Minibinder mutations at a thioredoxin interface

The target was bacterial thioredoxin.

Target sequence: MIELTKENFEQEVHQSKGVTFVDFWSDGCVPCKQLMPDVHAMAERHAGKAKFCSFNIDGARRVAMKEQVLGLPTMLIYIDGERKDSVTGSDLTINQIEEMVKKYI

Starting binder sequence: QSSKFSLKAFDEVIERWEKLVKKLSEENARQFRKIFEIAKKYRSEEIFFILVGFEYMFSPDDEDARMLIELLRKFLKKFIEREKKKNQ

The predicted pose of the binder on its target:
């Protein structure tokens, strides 16, 4: 997965064509970190079908707020750089995340 | 943290937020408290989960806090509009 930073977010996400997936997380988010192995495995299963990114929001919370992330864990889908779909919640499962991704690949 | 909604858990999340906003400027703390007063008026499950999730987004930086205030205010405006439609 591509590691996003506040410096590369605009280029890697908003200036990208096709399907882009972003995993928003933080060091303090236990459910985010519990999902991470499954999100990486999902990204490998769909390699080449979408751009899979992760974004640690620690030190970059403003970027997440500009993307209208309403809490963590949150996964966003962008199509041609525009926010298209999201899943959010402390009880979020990998099945829900992959169901969302499959709608767009 | 509690991920289950109850009126007790709602009051607990508000108490945690009150401690967090003490780290901010007086103006930003005041704006958050206006949000908390509205939230306490409704005590809804939807508002509860938004406040729980936004705790992960909190930073004691006043510029970050102003952005978070704007997100929460936008959410509450939409929530109140939906509640008004239910009562028509």
């Amino acid at each position: 997965m591509i590691e996003l930073t506040k410096e590369n977010f605009e280029q890697e996400v908003h200036q990208s064509k096709g399907v882009t997936f972003v995993d928003f997380w933080s060091d303090g988010c236990v459910p985010c970190k519990q999902l991470m192995p499954d999100v990486h495995a999902m990204a490998e299963r769909h390699a080449g079908k979408a751009k899979f990114c992760s974004f640690n929001i620690d030190g970059a919370r403003r970027v997440a707020m500009k993307e209208q992330v309403l809490g963590l864990p949150t996964m966003l889908i962008y199509i041609d750089g525009e926010r298209k779909d999201s899943v959010t919640g402390s009880d979020l499962t990998i099945n829900q995340i992959e169901e969302m991704v499959k709608k767009y690949i | 943290q509690s991920s289950k909604f109850s009126l007790k858990a709602f009051d607990e999340v508000i108490e945690r937020w009150e401690k967090l906003v003490k780290k901010l400027s007086e103006e930003n703390a005041r704006q958050f408290r206006k949000i908390f007063e509205i939230a306490k008026k409704y005590r809804s499950e939807e508002i509860f989960f938004i406040l729980v999730g936004f705790e992960y987004m909190f930073s004691p930086d006043d510029e970050d806090a102003r952005m978070l205030i704007e997100l929460l205010r936008k959410f509450l405006k939409k929530f109140i509009e939906r509640e008004k439609k239910k009562n028509q």

All structures and binding outcomes here were computed, and nothing was measured.

1. The first step combined S3T, M57K and E63R. Binder Ser3 grazed target Ser90, Met57 sat against target Ile57, Ala64, Met65, Val69 and Gly71, and Glu63 formed a salt bridge with target Arg62. The mutations compromised predicted affinity, so the starting binder remained the parent sequence, the best design so far. No reliable pose emerged. Burying a lysine and facing arginine with arginine were both plausible costs, though neither was isolated.

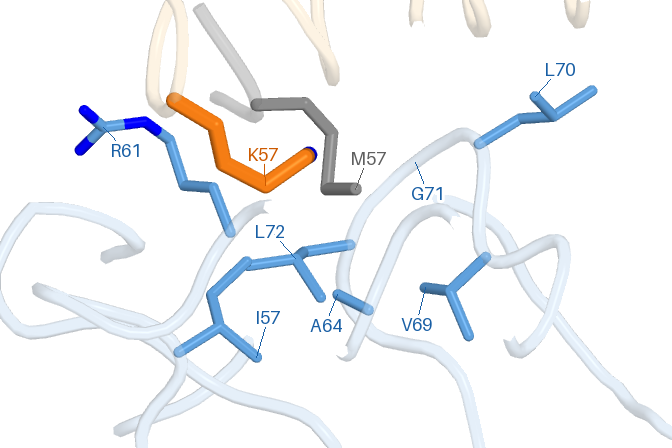
M57K near target Ile57, Arg61, Ala64 and Val69 to Leu72, with the old side chain gray, the new one orange and target residues blue. Throughout, dashed lines are the polar contacts of just the one model drawn; only those that persist from model to model count as bonds in the text.

2. S2K changed a binder loop serine with no consistent target contact. Binding was expected to stay level with the parent sequence, which was kept. Lys2 reached target Ser90 and Asp91, while binder Asp64 lost its packing against target Arg62. A contact from a probably flexible terminus seemed to add little.

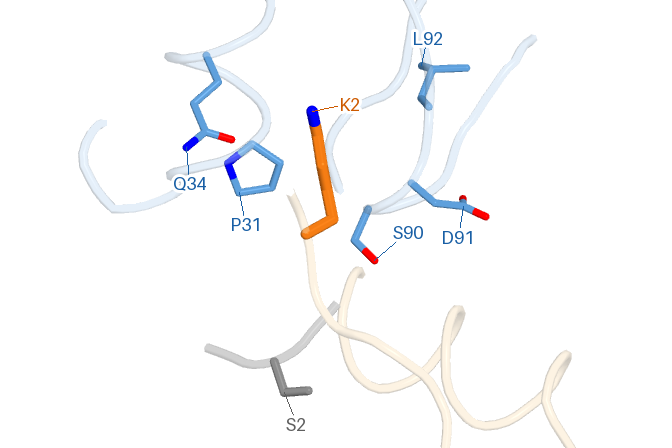
S2K with target Pro31, Gln34, Ser90, Asp91 and Leu92.

3. F58M replaced a binder loop residue whose backbone hydrogen-bonded to target Arg61. Introducing it lowered predicted binding, and it was dropped. The complex could not be modelled with confidence. A backbone contact did not explain the loss, though the ring may have supported the loop's shape.

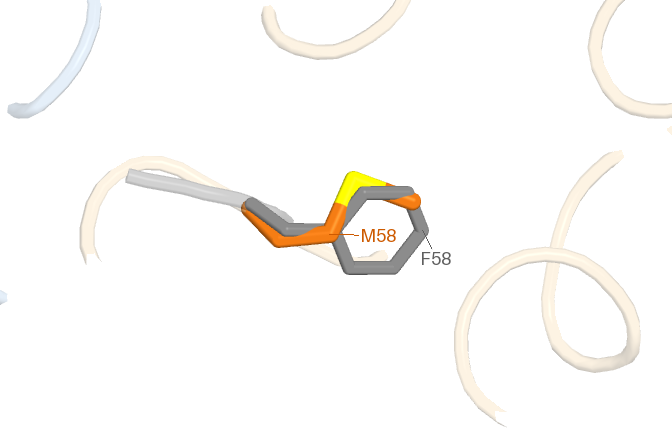
F58M in the binder.

4. L71F altered a leucine in binder helix 4 that rested on target Met65. Predicted affinity improved, and this variant became the parent sequence. Phe71 lay against target Leu70, and binder Phe49 gained contacts with target Ser90 and Asp91, although binder Tyr56 and Phe58 lost their backbone hydrogen bonds to target Arg61. The benefit may have come from a broader shift in pose.

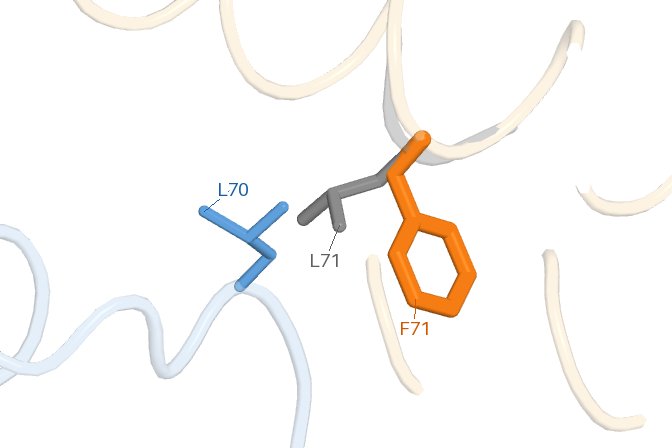
L71F with target Leu70.

5. D61E lengthened a binder loop residue that formed a salt bridge with target Arg62. The computed consequence was a loss of binding, so Asp61 stayed. The variant had no dependable pose. Since the charge was unchanged, the shorter side chain probably suited the loop's geometry better.

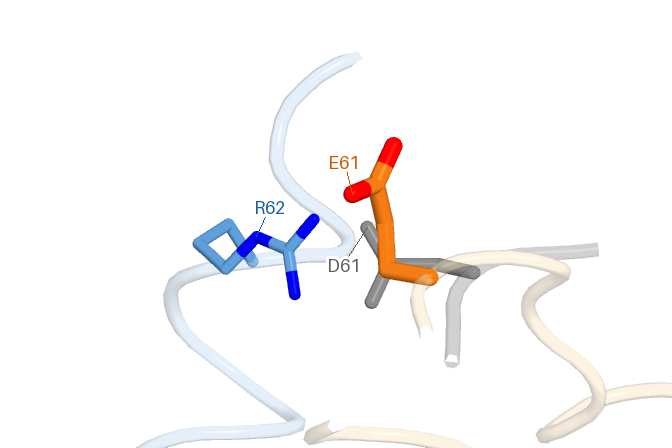
D61E with target Arg62.

6. F49N, M57Y and D64F came together. Binder Phe49 touched target Ser90 and Asp91, Met57 lay among target Ile57, Met65 and Leu70 to Leu72, and Asp64 paired with target Arg61 and Arg62. The mutations severely compromised predicted affinity and were discarded. No convincing complex was obtained. Lost packing, crowding and the missing negative charge could each have contributed.

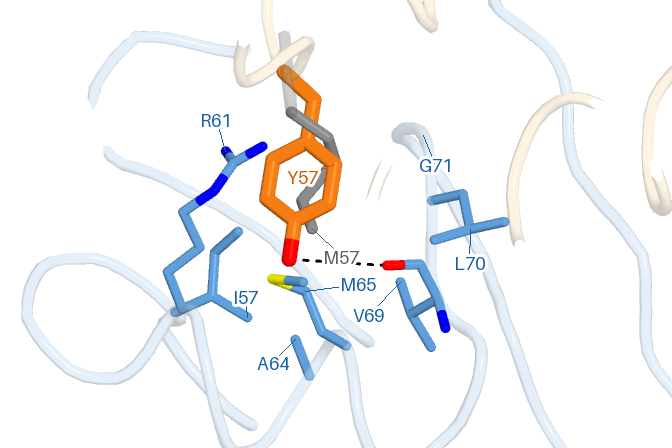
M57Y with target Ile57, Arg61, Ala64, Met65 and Val69 to Gly71.

7. This step combined I50A, D64E and the reversion F71L. Binder Ile50 skimmed target Thr88 and Gly89, Asp64 paired with target Arg61 and Arg62, and Phe71 touched target Leu70. Binding was expected to increase, and all three mutations entered the parent sequence. Ala50 had no regular contact, Glu64 kept the salt bridge to target Arg62, and Leu71 reached target Met65, Gln68 and Leu70. Binder Glu63 also paired with that arginine. Better charge pairing may have helped, but no single mutation could be credited.

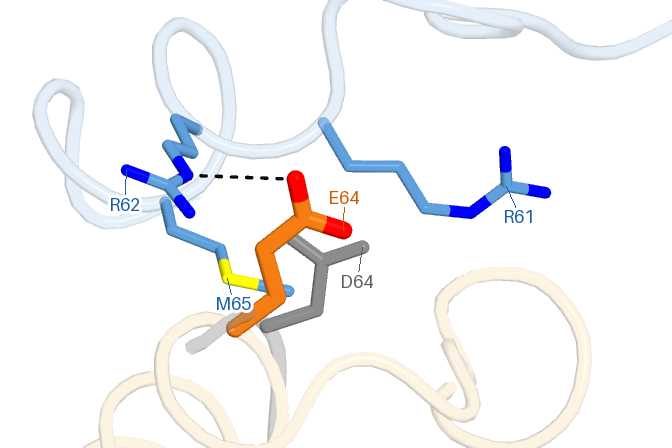
D64E with target Arg61, Arg62 and Met65.

8. F54S removed a ring in binder helix 3 that lay against target Leu70 and Gly71. Introducing it raised predicted binding greatly, and it was carried forward. Ser54 still touched target Leu70, which now also met binder Leu72 and Phe75. Binder Met57 gained contact with target Ile57 but lost its backbone hydrogen bond to target Arg61. The ring had probably kept the target loop from settling against helix 4.

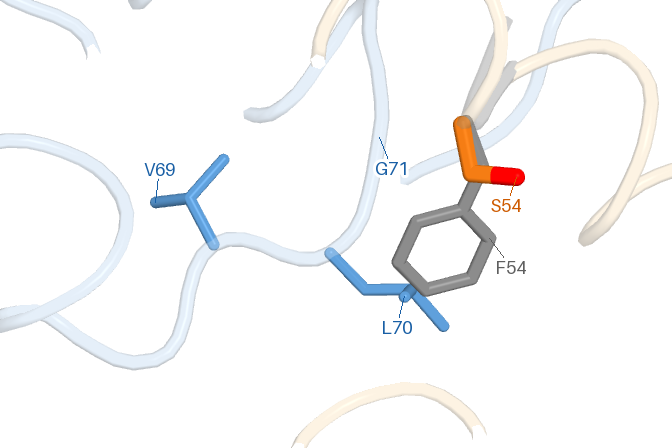
F54S with target Val69, Leu70 and Gly71.

9. L68Y enlarged a residue in binder helix 4 that rested on target Met65. Predicted affinity declined steeply, so Leu68 was retained. Tyr68 touched target Met65 and Leu70 and hydrogen-bonded to the latter's backbone, but binder Ser54 and Leu71 lost their packing against that leucine. The ring likely disturbed a close fit that new hydrogen bonds could not replace.

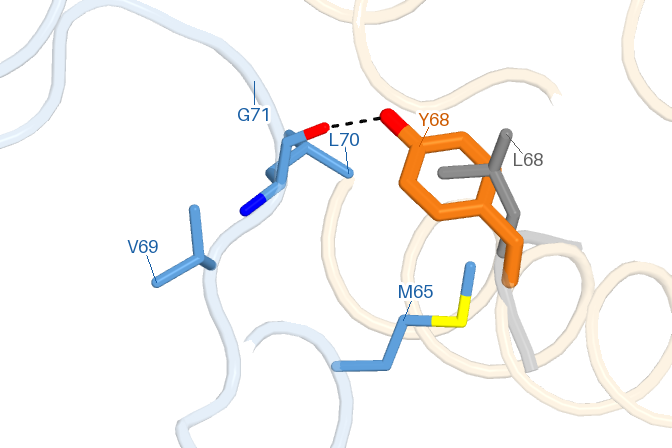
L68Y with target Met65 and Val69 to Gly71.

10. S54N changed the binder serine beside target Leu70. The modelled result was weaker binding, and the parent sequence stood. Asn54 kept that contact and hydrogen-bonded to the backbone of target Gly71, while binder Glu64 lost contact with target Met65. Taken with the phenylalanine result, this suggested that small size mattered more here than an added hydrogen bond.

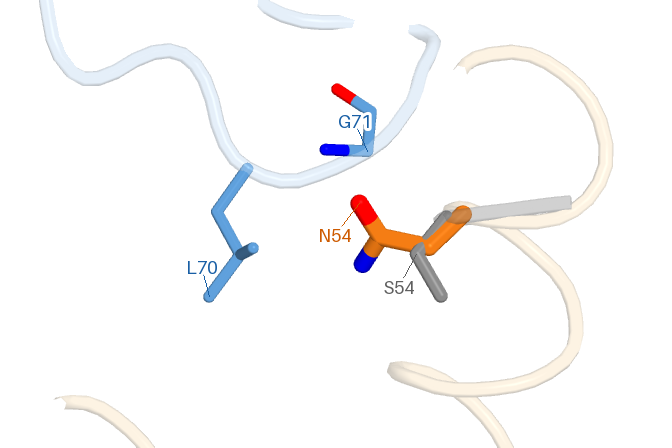
S54N with target Leu70 and Gly71.

11. Q1N shortened the binder's first residue, which only brushed target Gln34. The mutation spared predicted affinity but was not adopted. Asn1 made an equally faint contact with target Ser90, consistent with a terminus that contributed little.

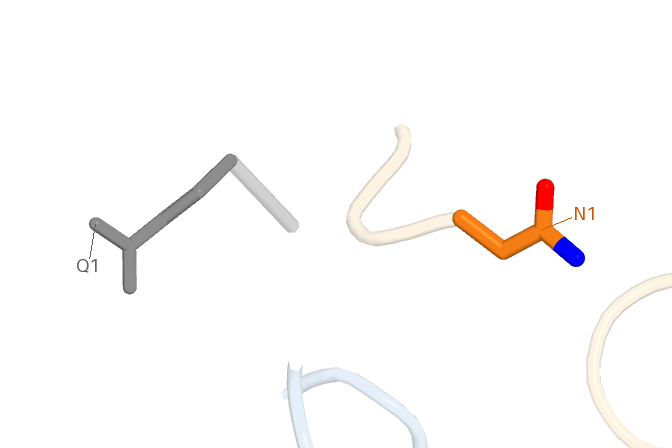
Q1N in the binder.

12. A50F, G53W and K74L were made together. Binder Ala50 grazed target Leu70, Gly53 shared a backbone-to-backbone hydrogen bond with target Leu72, and Lys74 hydrogen-bonded to target Gln68. Binding was expected to fall far below that of the parent sequence, which was kept. Phe50 met target Leu70, Trp53 covered target Val69 to Gly71, and Leu74 touched target Gln68. Both hydrogen bonds disappeared, and binder Tyr56 left target Gly28 and Cys29. Tryptophan may have wedged the backbones apart, although its effect was not isolated.

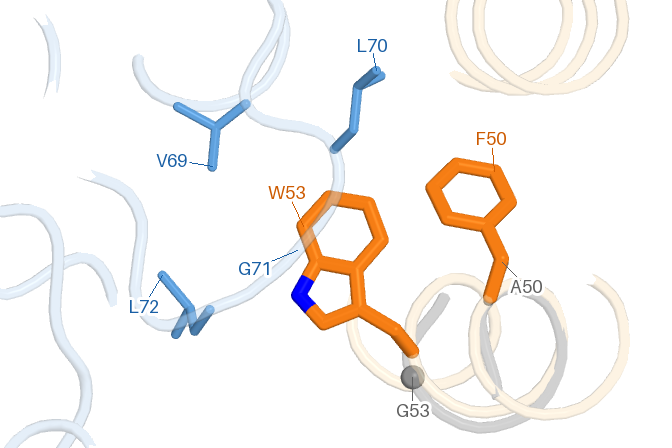
G53W and A50F with target Val69 to Leu72.

13. Y56I replaced a tyrosine in binder helix 3 that lay against target Gly28, Cys29 and Leu72. Introducing it lowered predicted binding sharply, and it was dropped. Ile56 retained the backbone hydrogen bond to target Arg61 but missed target Cys29, and binder Met57 lost target Val69, Gly71 and Leu72. A shorter, branched side chain apparently could not cover this surface as the flat ring had.

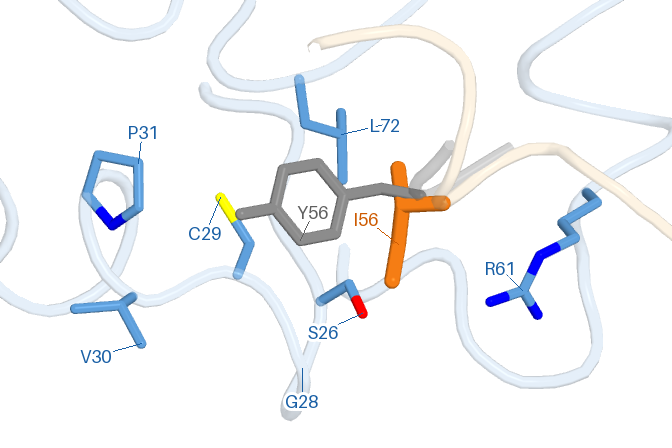
Y56I with target Ser26, Gly28 to Pro31, Arg61 and Leu72.

14. This step combined E55R, M57F and L71K. Binder Glu55 had no lasting target contact, Met57 touched target Ile57, Val69, Gly71 and Leu72, and Leu71 touched target Met65, Gln68 and Leu70. Predicted affinity declined greatly, leaving the parent sequence unchanged. Arg55 stayed off the target, Phe57 spread over more of it, and Lys71 lost target Gln68. Binder Gly53 also lost its backbone hydrogen bond. Crowding by the ring or a charge beside nonpolar residues could have been responsible.

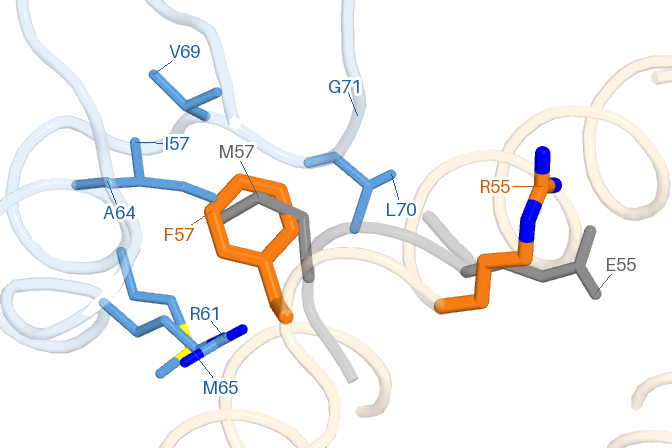
M57F and E55R with target Ile57, Arg61, Ala64, Met65 and Val69 to Gly71.

15. S54D placed an acid where the binder serine touched target Leu70. The computed consequence was a large loss of binding, so Ser54 stayed. Asp54 kept the contact and hydrogen-bonded to the backbone of target Gly71, which binder Met57 no longer touched. Aspartate fared worse than the similarly sized asparagine, suggesting that partly burying a charge added to the cost of bulk.

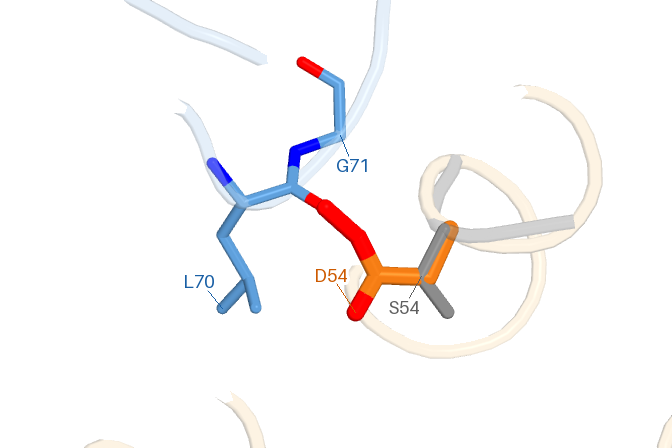
S54D with target Leu70 and Gly71.

16. S2R changed a binder serine that now lightly touched target Ser90. The mutation left predicted affinity about the same and was not kept. Arg2 lay against target Asp91 but, like lysine earlier, seemed too peripheral to matter.

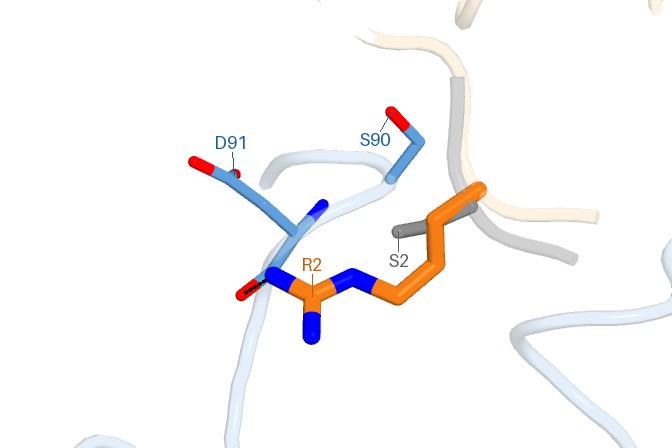
S2R with target Ser90 and Asp91.

The best design overall came from step 8. It differed from the start by I50A, F54S and D64E and was predicted to bind far better, with a confidently modelled interface.

Final binder sequence: QSSKFSLKAFDEVIERWEKLVKKLSEENARQFRKIFEIAKKYRSEEIFFALVGSEYMFSPDDEEARMLIELLRKFLKKFIEREKKKNQ

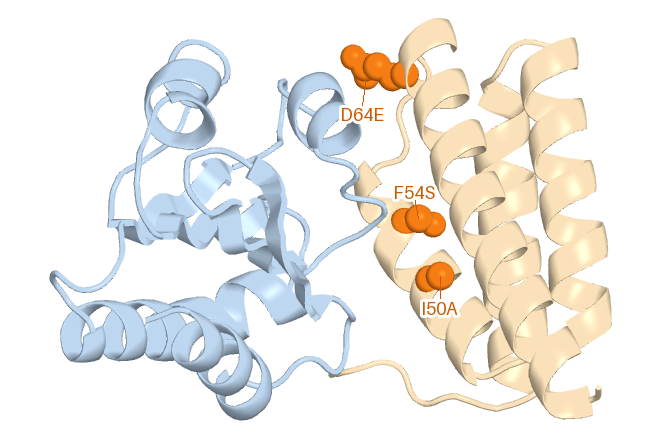
The whole final complex, with the target pale blue, the binder pale orange and side chains that differ from the start as orange spheres.

The predictions favored a binder that fitted closely around the target loop from Val69 to Leu72. On binder helix 3, that meant small residues at Gly53 and Ser54, an aromatic Tyr56 against target Gly28 and Cys29, and a flexible, nonpolar Met57, although positions 53 and 57 were only changed alongside others. On helix 4, nonpolar Met67, Leu68, Leu71, Leu72 and Phe75 covered target Met65 and Leu70, while Lys74 hydrogen-bonded to target Gln68. Acidic binder residues at 61, 63 and 64 surrounded target Arg62, with aspartate preferred at 61. Changes at the binder's first two positions made little difference. The predictions disfavored replacing binder Tyr56 or Phe58 with the nonaromatic residues tried, enlarging Leu68 to tyrosine, and adding bulk or negative charge at position 54, even when a new hydrogen bond came with it.